# Substitutions in a minibinder against a DUF5069 protein

A surface that mixes acidic, basic and nonpolar side chains poses a chemical problem: a binder has to cover the greasy patches without stranding charges away from water. Such a site, on a DUF5069 domain-containing protein from Verrucomicrobiota, was the target of a 63-residue minibinder. All structures and binding outcomes described here were computed, not measured.

Target sequence: MSEHDWQQEFRQVWDRAERAWHAGRKTPGSMFSAADVAFLEGVGCSTQELFDFVDDAQRYGGDPDFATTLAVTAIRRDYFLNVLGGKPTGRTATMASLPSKAAEVDGISWLPRLIVKARLKLRGEMPADLMYGCAGDRPFLRRMNLTLPQFLELVRDSGADDRRIVSAVKQAAGLK

Starting binder: MKKPTKKQLIEAVKKAPEDAELFFDKEDIEKVEKMTDAELDAFAEKNGAYVDEKGEVEFKNFN

Predicted complex (target, then binder):
Amino acid sequence: MSEHDWQQEFRQVWDRAERAWHAGRKTPGSMFSAADVAFLEGVGCSTQELFDFVDDAQRYGGDPDFATTLAVTAIRRDYFLNVLGGKPTGRTATMASLPSKAAEVDGISWLPRLIVKARLKLRGEMPADLMYGCAGDRPFLRRMNLTLPQFLELVRDSGADDRRIVSAVKQAAGLK
Amino acid sequence: MKKPTKKQLIEAVKKAPEDAELFFDKEDIEKVEKMTDAELDAFAEKNGAYVDEKGEVEFKNFN
Repeated sequence: MSEHDWQQEFRQVWDRAERAWHAGRKTPGSMFSAADVAFLEGVGCSTQELFDFVDDAQRYGGDPDFATTLAVTAIRRDYFLNVLGGKPTGRTATMASLPSKAAEVDGISWLPRLIVKARLKLRGEMPADLMYGCAGDRPFLRRMNLTLPQFLELVRDSGADDRRIVSAVKQAAGLK
Repeated sequence: MKKPTKKQLIEAVKKAPEDAELFFDKEDIEKVEKMTDAELDAFAEKNGAYVDEKGEVEFKNFN
């Protein structure tokens, strides 16, 4: 499926998911048809991941919006297809393996946990209770003058180099 | 998963007032002590509030 064609199909899946949500189908298992599940698997997006974005959009006044969801998914899809060869890693992290929400780096709380979540997002290894772009991540990044896709790209491009990520966040936020 | 009490919800929001505006609507923060039980239930549901195994209030939607 071409780059343009998958984005059009992803919009249709998103629109169907929003309608399903308003019809009372508010779980990953009830929101998506089998055809939608197969499509999402092919782009490296789980039903849980898309459900979380759709559900939050309804709970938080349209935040995240579709454009943000598409941009995040495009970055994950590129990593899935081009770094992982279109095959799941078969691994899922535990909630206990993440830094706490209070963990800090250079006095910036939340950031150590968000870095780990972004790495897990790129690899498709997030447990069901974890969301890259959750209700805490979105306002945190807005405060840092960053978007969800910008931060995900930064983490992708930085690899294991935490200092590069922290420095870029401080620069974006205007911090020393 | 246990539902938090009204007191537990209010206390959780008040513990970190600077950070509360980062994660919660400003209107909700300003009125949390004055919310009715129905409003607190809606607030808890919106953010996925629960009491964890350690007895602390957590918000599922912030995971």

Each candidate was made from the parent, the best design up to that point. Substitutions always refer to the binder.

## E45K, K46D, N47A and N63Q

In binder helix 3, E45 and K46 made backbone hydrogen bonds to target R59, while K46 and N47 bonded to target Y60. The binder's terminal N63 touched target M95, K101 and K117.

Predicted affinity decreased sharply. The candidate could not be placed reliably on the target, so no contacts were available to explain the loss.

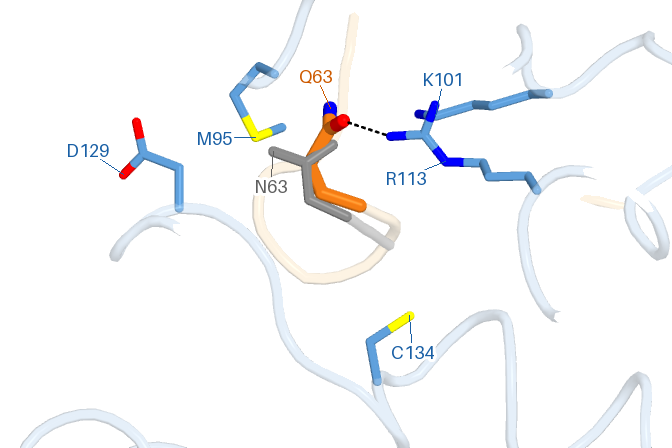
N63Q near target M95, K101 and R113, with the old side chain gray, the new one orange and target residues blue. Throughout, dashed lines are the polar contacts of just the one model drawn; some don't hold up in repeat predictions, and the text doesn't count them.

## D19G, L22V, F23V and K60L

Binder loop residue L22 rested against target P139, F140 and R143, and its neighbor F23 against target W110 and G136. Binder D19 and K60 only grazed target R143 and D129, respectively.

This candidate scored far below the parent, with no dependable binding geometry. Shorter valines may have covered the nonpolar patch poorly, but their effect was not isolated.

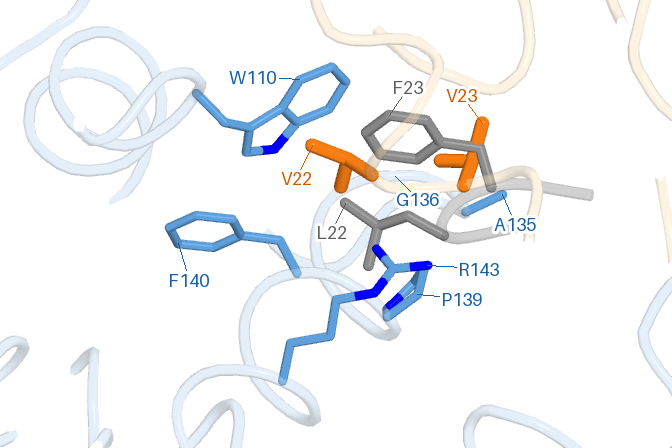
L22V and F23V beside target W110, P139, F140 and R143.

## E45K, N47A, N61P and F62K

In the binder's tail, N61 hydrogen-bonded to target D56 and the backbone of A135, and F62 lay against target A135 and G136. Binder E45 and N47 bonded to target R59 and Y60, respectively.

Computed binding went down steeply, and no trustworthy complex emerged. Proline lacks a backbone NH and restricts the chain, which may have disturbed the tail.

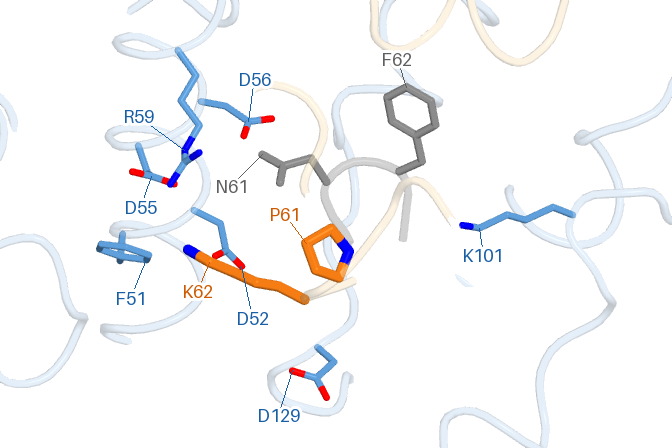
F62K and N61P, overlaid on the parent's pose, near target D55, D56, R59 and K101.

## D19Q and N63H

Binder loop residue D19 brushed target R143, while N63 packed against target M95 and bonded to K101 and K117.

Predicted affinity was lower. Q19 had no lasting partner, although H63 kept the old contacts and added a backbone bond to target R113. Elsewhere, binder N61 gained a bond to target Y60 and binder L22 left target P139. These mixed changes did not clearly explain the decline.

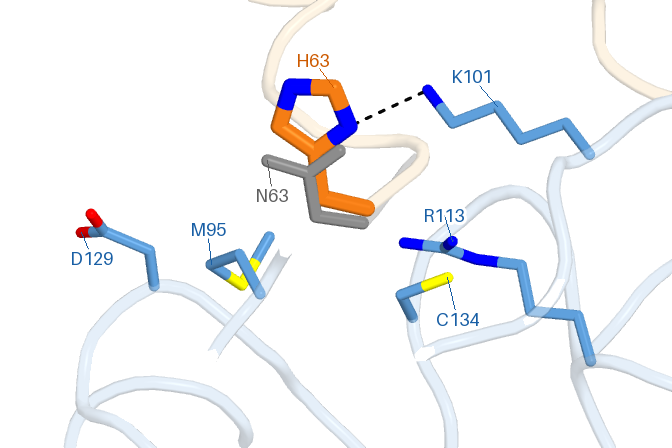
N63H among target M95, K101 and R113.

## L22G, F23Y, E45K and K46M

Binder L22 and F23 covered the patch around target W110 and F140, while binder E45 and K46 held the target's R59 and Y60 region.

The candidate was expected to be a weaker binder. G22 and K45 had no stable contacts, M46 scarcely reached target R59, and Y23 lay against target K101 and W110. Loosening two regions together probably contributed.

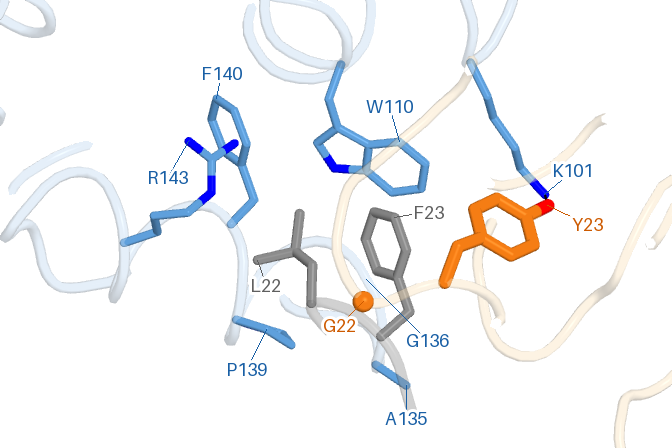
F23Y and L22G with target K101, W110, P139 and F140.

## E45Q, K46L, E58F and F59Y

In binder strand 2, E58 formed a salt bridge with target K101, which binder F59 touched lightly. Binder E45 and K46 made backbone bonds to target R59, with K46 also engaging target Y60.

A large decrease in predicted affinity followed, and the binding mode was uncertain. Removing the acidic partner of target K101 was one plausible cause. The starting design remained the parent.

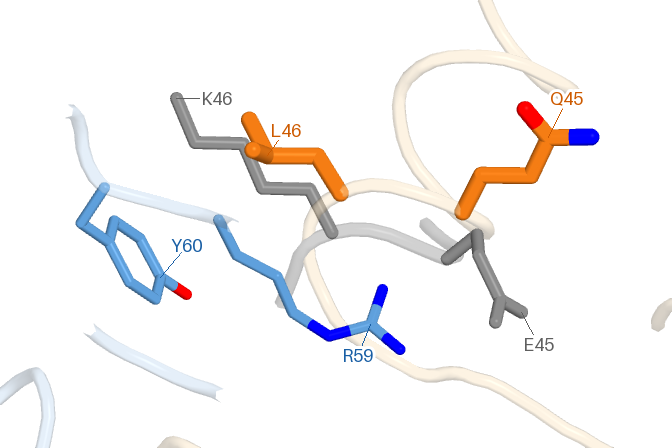
K46L and E45Q next to target R59 and Y60.

## N61K and N63H

Of these binder tail residues, N61 bonded to target D56 and A135, and N63 contacted target M95, K101 and K117.

Predicted affinity increased, and both substitutions were carried forward. K61 kept the backbone bond to target A135, packed against Y60 and formed salt bridges with D55 and D56. H63 retained target M95 and K117, and binder F62 gained a backbone bond to target K101. Pairing lysine with adjacent carboxylates likely outweighed repulsion from nearby target R59, although N61K was not tested alone.

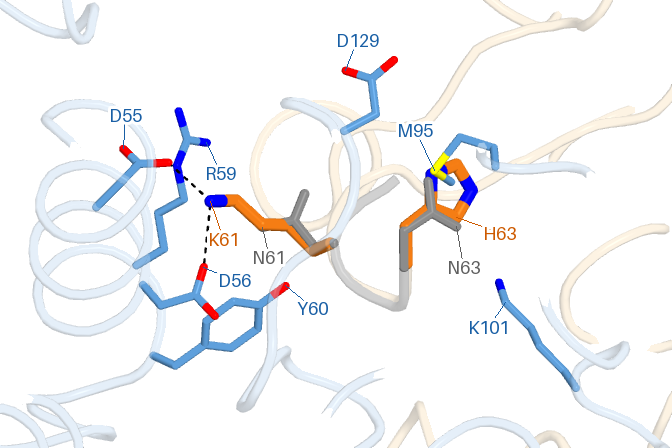
N63H and N61K with target D55, D56, R59, Y60 and M95.

## D19Q and N47H

In this parent, binder D19 had no persistent contact, and N47 in helix 3 hydrogen-bonded to target Y60.

The candidate scored above the parent and replaced it. H47 both bonded to and packed against target Y60, Q19 grazed target K101, and binder K61 gained packing against target R59. Histidine offers a polar group within a flat ring, which may have suited tyrosine. D19Q had also appeared in a losing pair, leaving its contribution unclear.

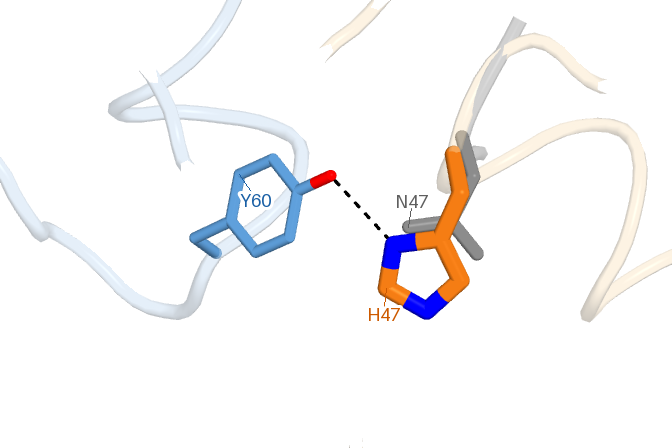
N47H beside target Y60.

## F23Y, K46M, H47S and H63Q

Binder F23 lay against target W110, G136 and P139, and binder K46 and H47 engaged target Y60. H63 touched target M95, K101, R113 and K117.

Predicted affinity was much lower. M46 kept its contacts and Q63 remained engaged, but Y23 and S47 lost their partners. Binder L22 also left target F140 and R143. The damage probably came from weakening both the loop's packing and the hold on target Y60.

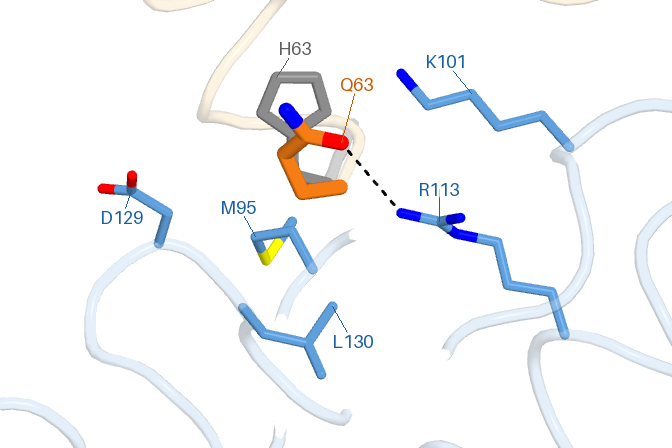
H63Q among target M95, K101, R113 and L130.

## L22G and H47N

Binder L22 sat against target P139, F140 and R143, while H47 supplied packing and a hydrogen bond to target Y60.

Computed binding went down. G22 only skimmed the patch, N47 kept the bond without the packing, and binder E45 lost a salt bridge to target R59. Reduced surface contact was a likely cause, though it could not be assigned to either position.

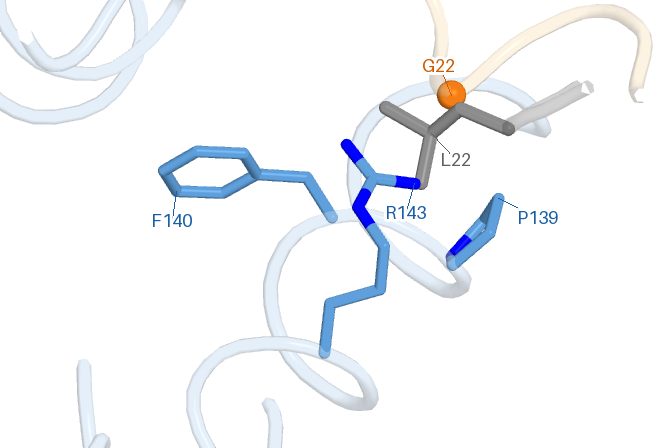
L22G facing target P139, F140 and R143.

## L22F and H47F

The same binder residues, L22 on the target's P139, F140 and R143 and H47 on its Y60, both became phenylalanine.

The result scored far below the parent. F22 lost target P139, and F47 made only glancing contact with target Y60. Phenylalanine cannot reproduce histidine's hydrogen bond, suggesting that a ring alone was insufficient at position 47, although extra bulk at 22 may also have mattered.

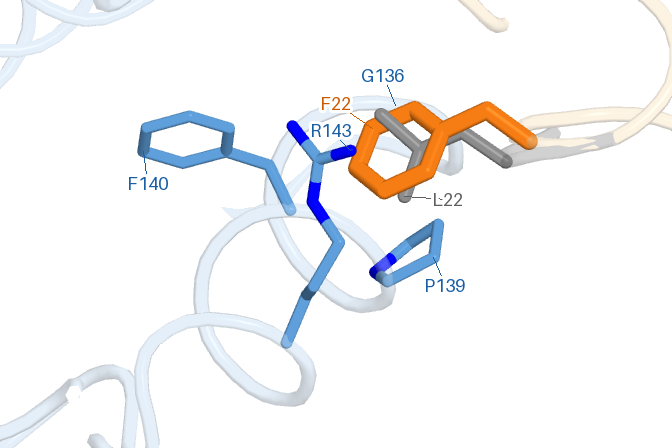
L22F near target G136, P139, F140 and R143.

## F23Y and K61S

Binder F23 covered target W110, G136 and P139, and K61 paired with target D55 and D56.

This candidate was expected to be a much weaker binder. Y23 lost target P139. S61 kept the backbone bond to target A135 and bonded to Y60, but the salt bridges disappeared. A short, neutral side chain probably served the acidic pair poorly.

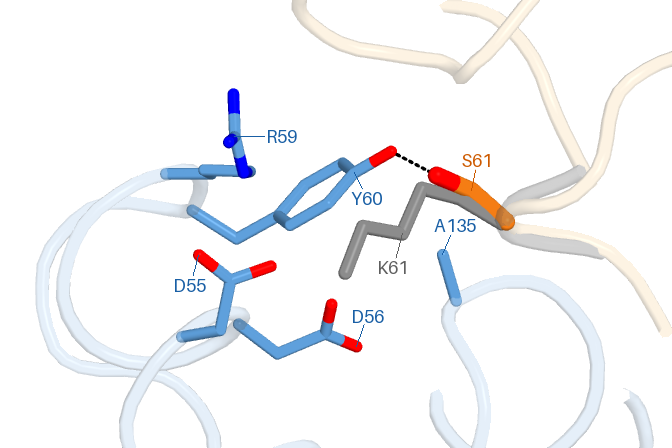
K61S with target D55, D56, Y60 and A135.

## E21D and F62V

Binder loop residue E21 lightly touched target R143, and F62 in the tail rested on target A135.

Predicted affinity decreased. D21 and V62 gained backbone bonds to target R143 and K101, respectively, and V62 packed against target A135 and G136. Binder E45 lost its salt bridge to target R59, but the local contacts offered no clear explanation.

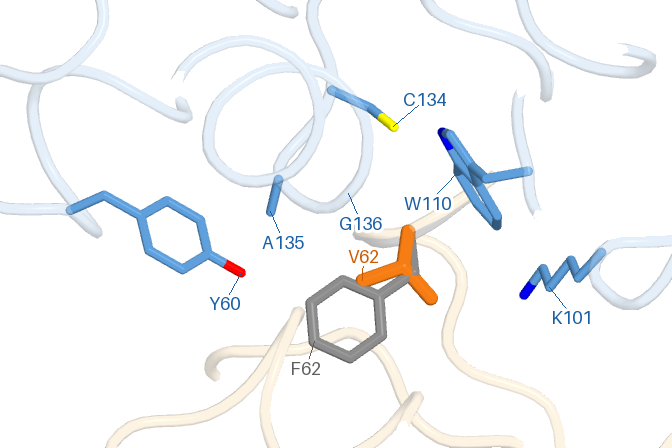
F62V near target K101, A135 and G136.

## E45Q, F59E, K61D and H63S

Binder E45 formed a salt bridge with target R59, as K61 did with target D55 and D56. Binder F59 brushed target K101, and H63 contacted target M95, K101, R113 and K117.

Computed binding went down greatly, leaving no reliable model of the complex. Aspartate at 61 would have faced the target's carboxylates, so repulsion was a reasonable but unconfirmed explanation.

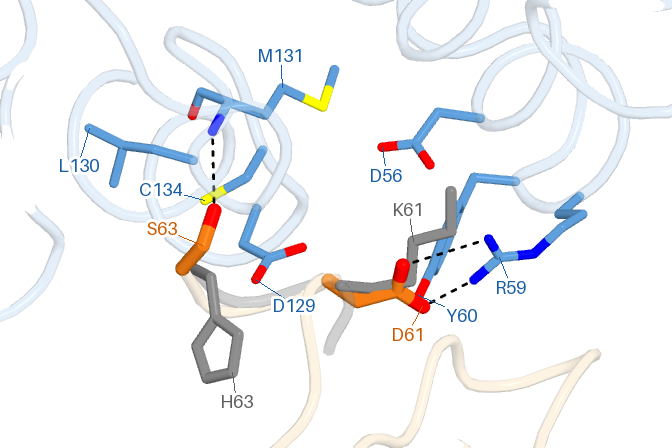
K61D and H63S with target D56, R59, Y60 and D129.

## K61N and F62I

Binder K61 bridged target D55 and D56, and its neighbor F62 leaned on target A135.

Predicted affinity was far lower. N61 bonded to target Y60 and A135 but formed no salt bridges, and binder H47 lost its packing against target Y60. I62 reached target K101, W110 and G136, and binder H63 gained contacts too. These additions apparently could not offset the losses, particularly of charge pairing.

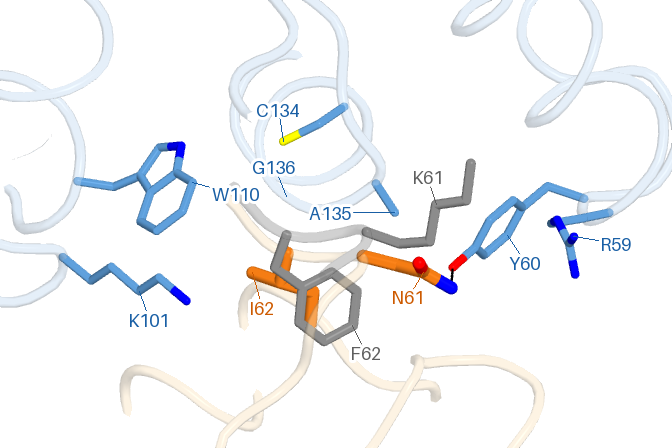
K61N and F62I among target Y60, K101, W110 and A135.

## L22G, D28E, E33D and F62L

Binder L22 covered target P139, F140 and R143, and F62 touched target A135. D28 and E33, in binder helix 2, had no regular target partners.

Computed binding went up, and all four substitutions were kept. G22 and L62 made only faint contacts, while E28 and D33 stayed off the interface. Binder Q19 now packed against target K101 and W110, and binder E21 against target R143, while binder F23 left target W110 and G136. Glycine may have let the loop settle differently, but L22G had also appeared in losing candidates, so any benefit seemed to depend on context.

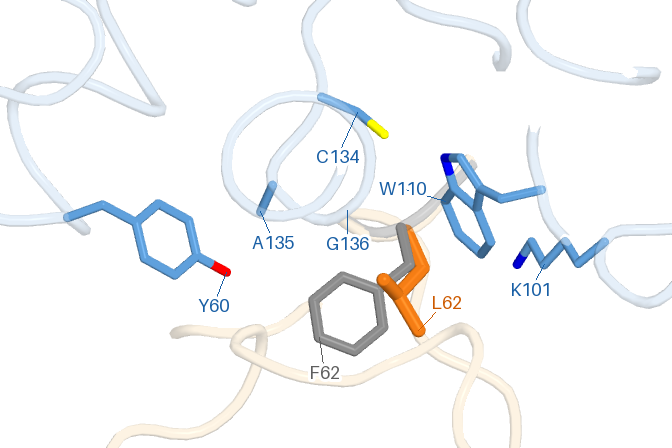
F62L near target K101, W110, C134, A135 and G136.

## The best design

The best design carried D19Q, L22G, D28E, E33D, N47H, N61K, F62L and N63H. It scored far above the start, with a confidently modelled interface.

Final binder: MKKPTKKQLIEAVKKAPEQAEGFFDKEEIEKVDKMTDAELDAFAEKHGAYVDEKGEVEFKKLH

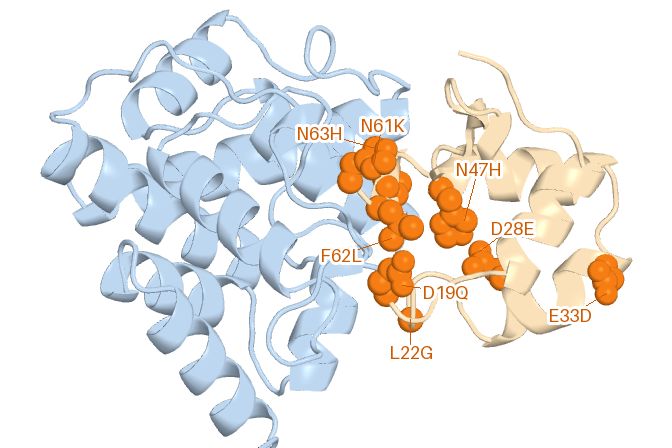
The final complex, with the target pale blue, the binder pale orange and side chains that differ from the start as orange spheres.

## What the predictions favored

The predictions favored a long, positive side chain at binder position 61, facing target D55 and D56, with a backbone bond to A135. Every candidate that removed this lysine scored far lower, though always alongside other substitutions. Glutamates at binder positions 21, 45 and 58 completed the charge pairing with target R143, R59 and K101, respectively.

At target Y60, the favored partner was histidine at binder position 47, able both to pack and to hydrogen-bond, supported by binder K46. Binder H63 held the tail against target M95, K101 and K117. Near target W110 and A135, the best arrangement combined binder Q19, G22, F23 and L62, none established individually.

Changes to avoid, judging from combined substitutions, were a neutral or acidic residue at 61, loss of the hydrogen bond at 47, removal of the acids at 45 or 58, and tyrosine or valine at 23.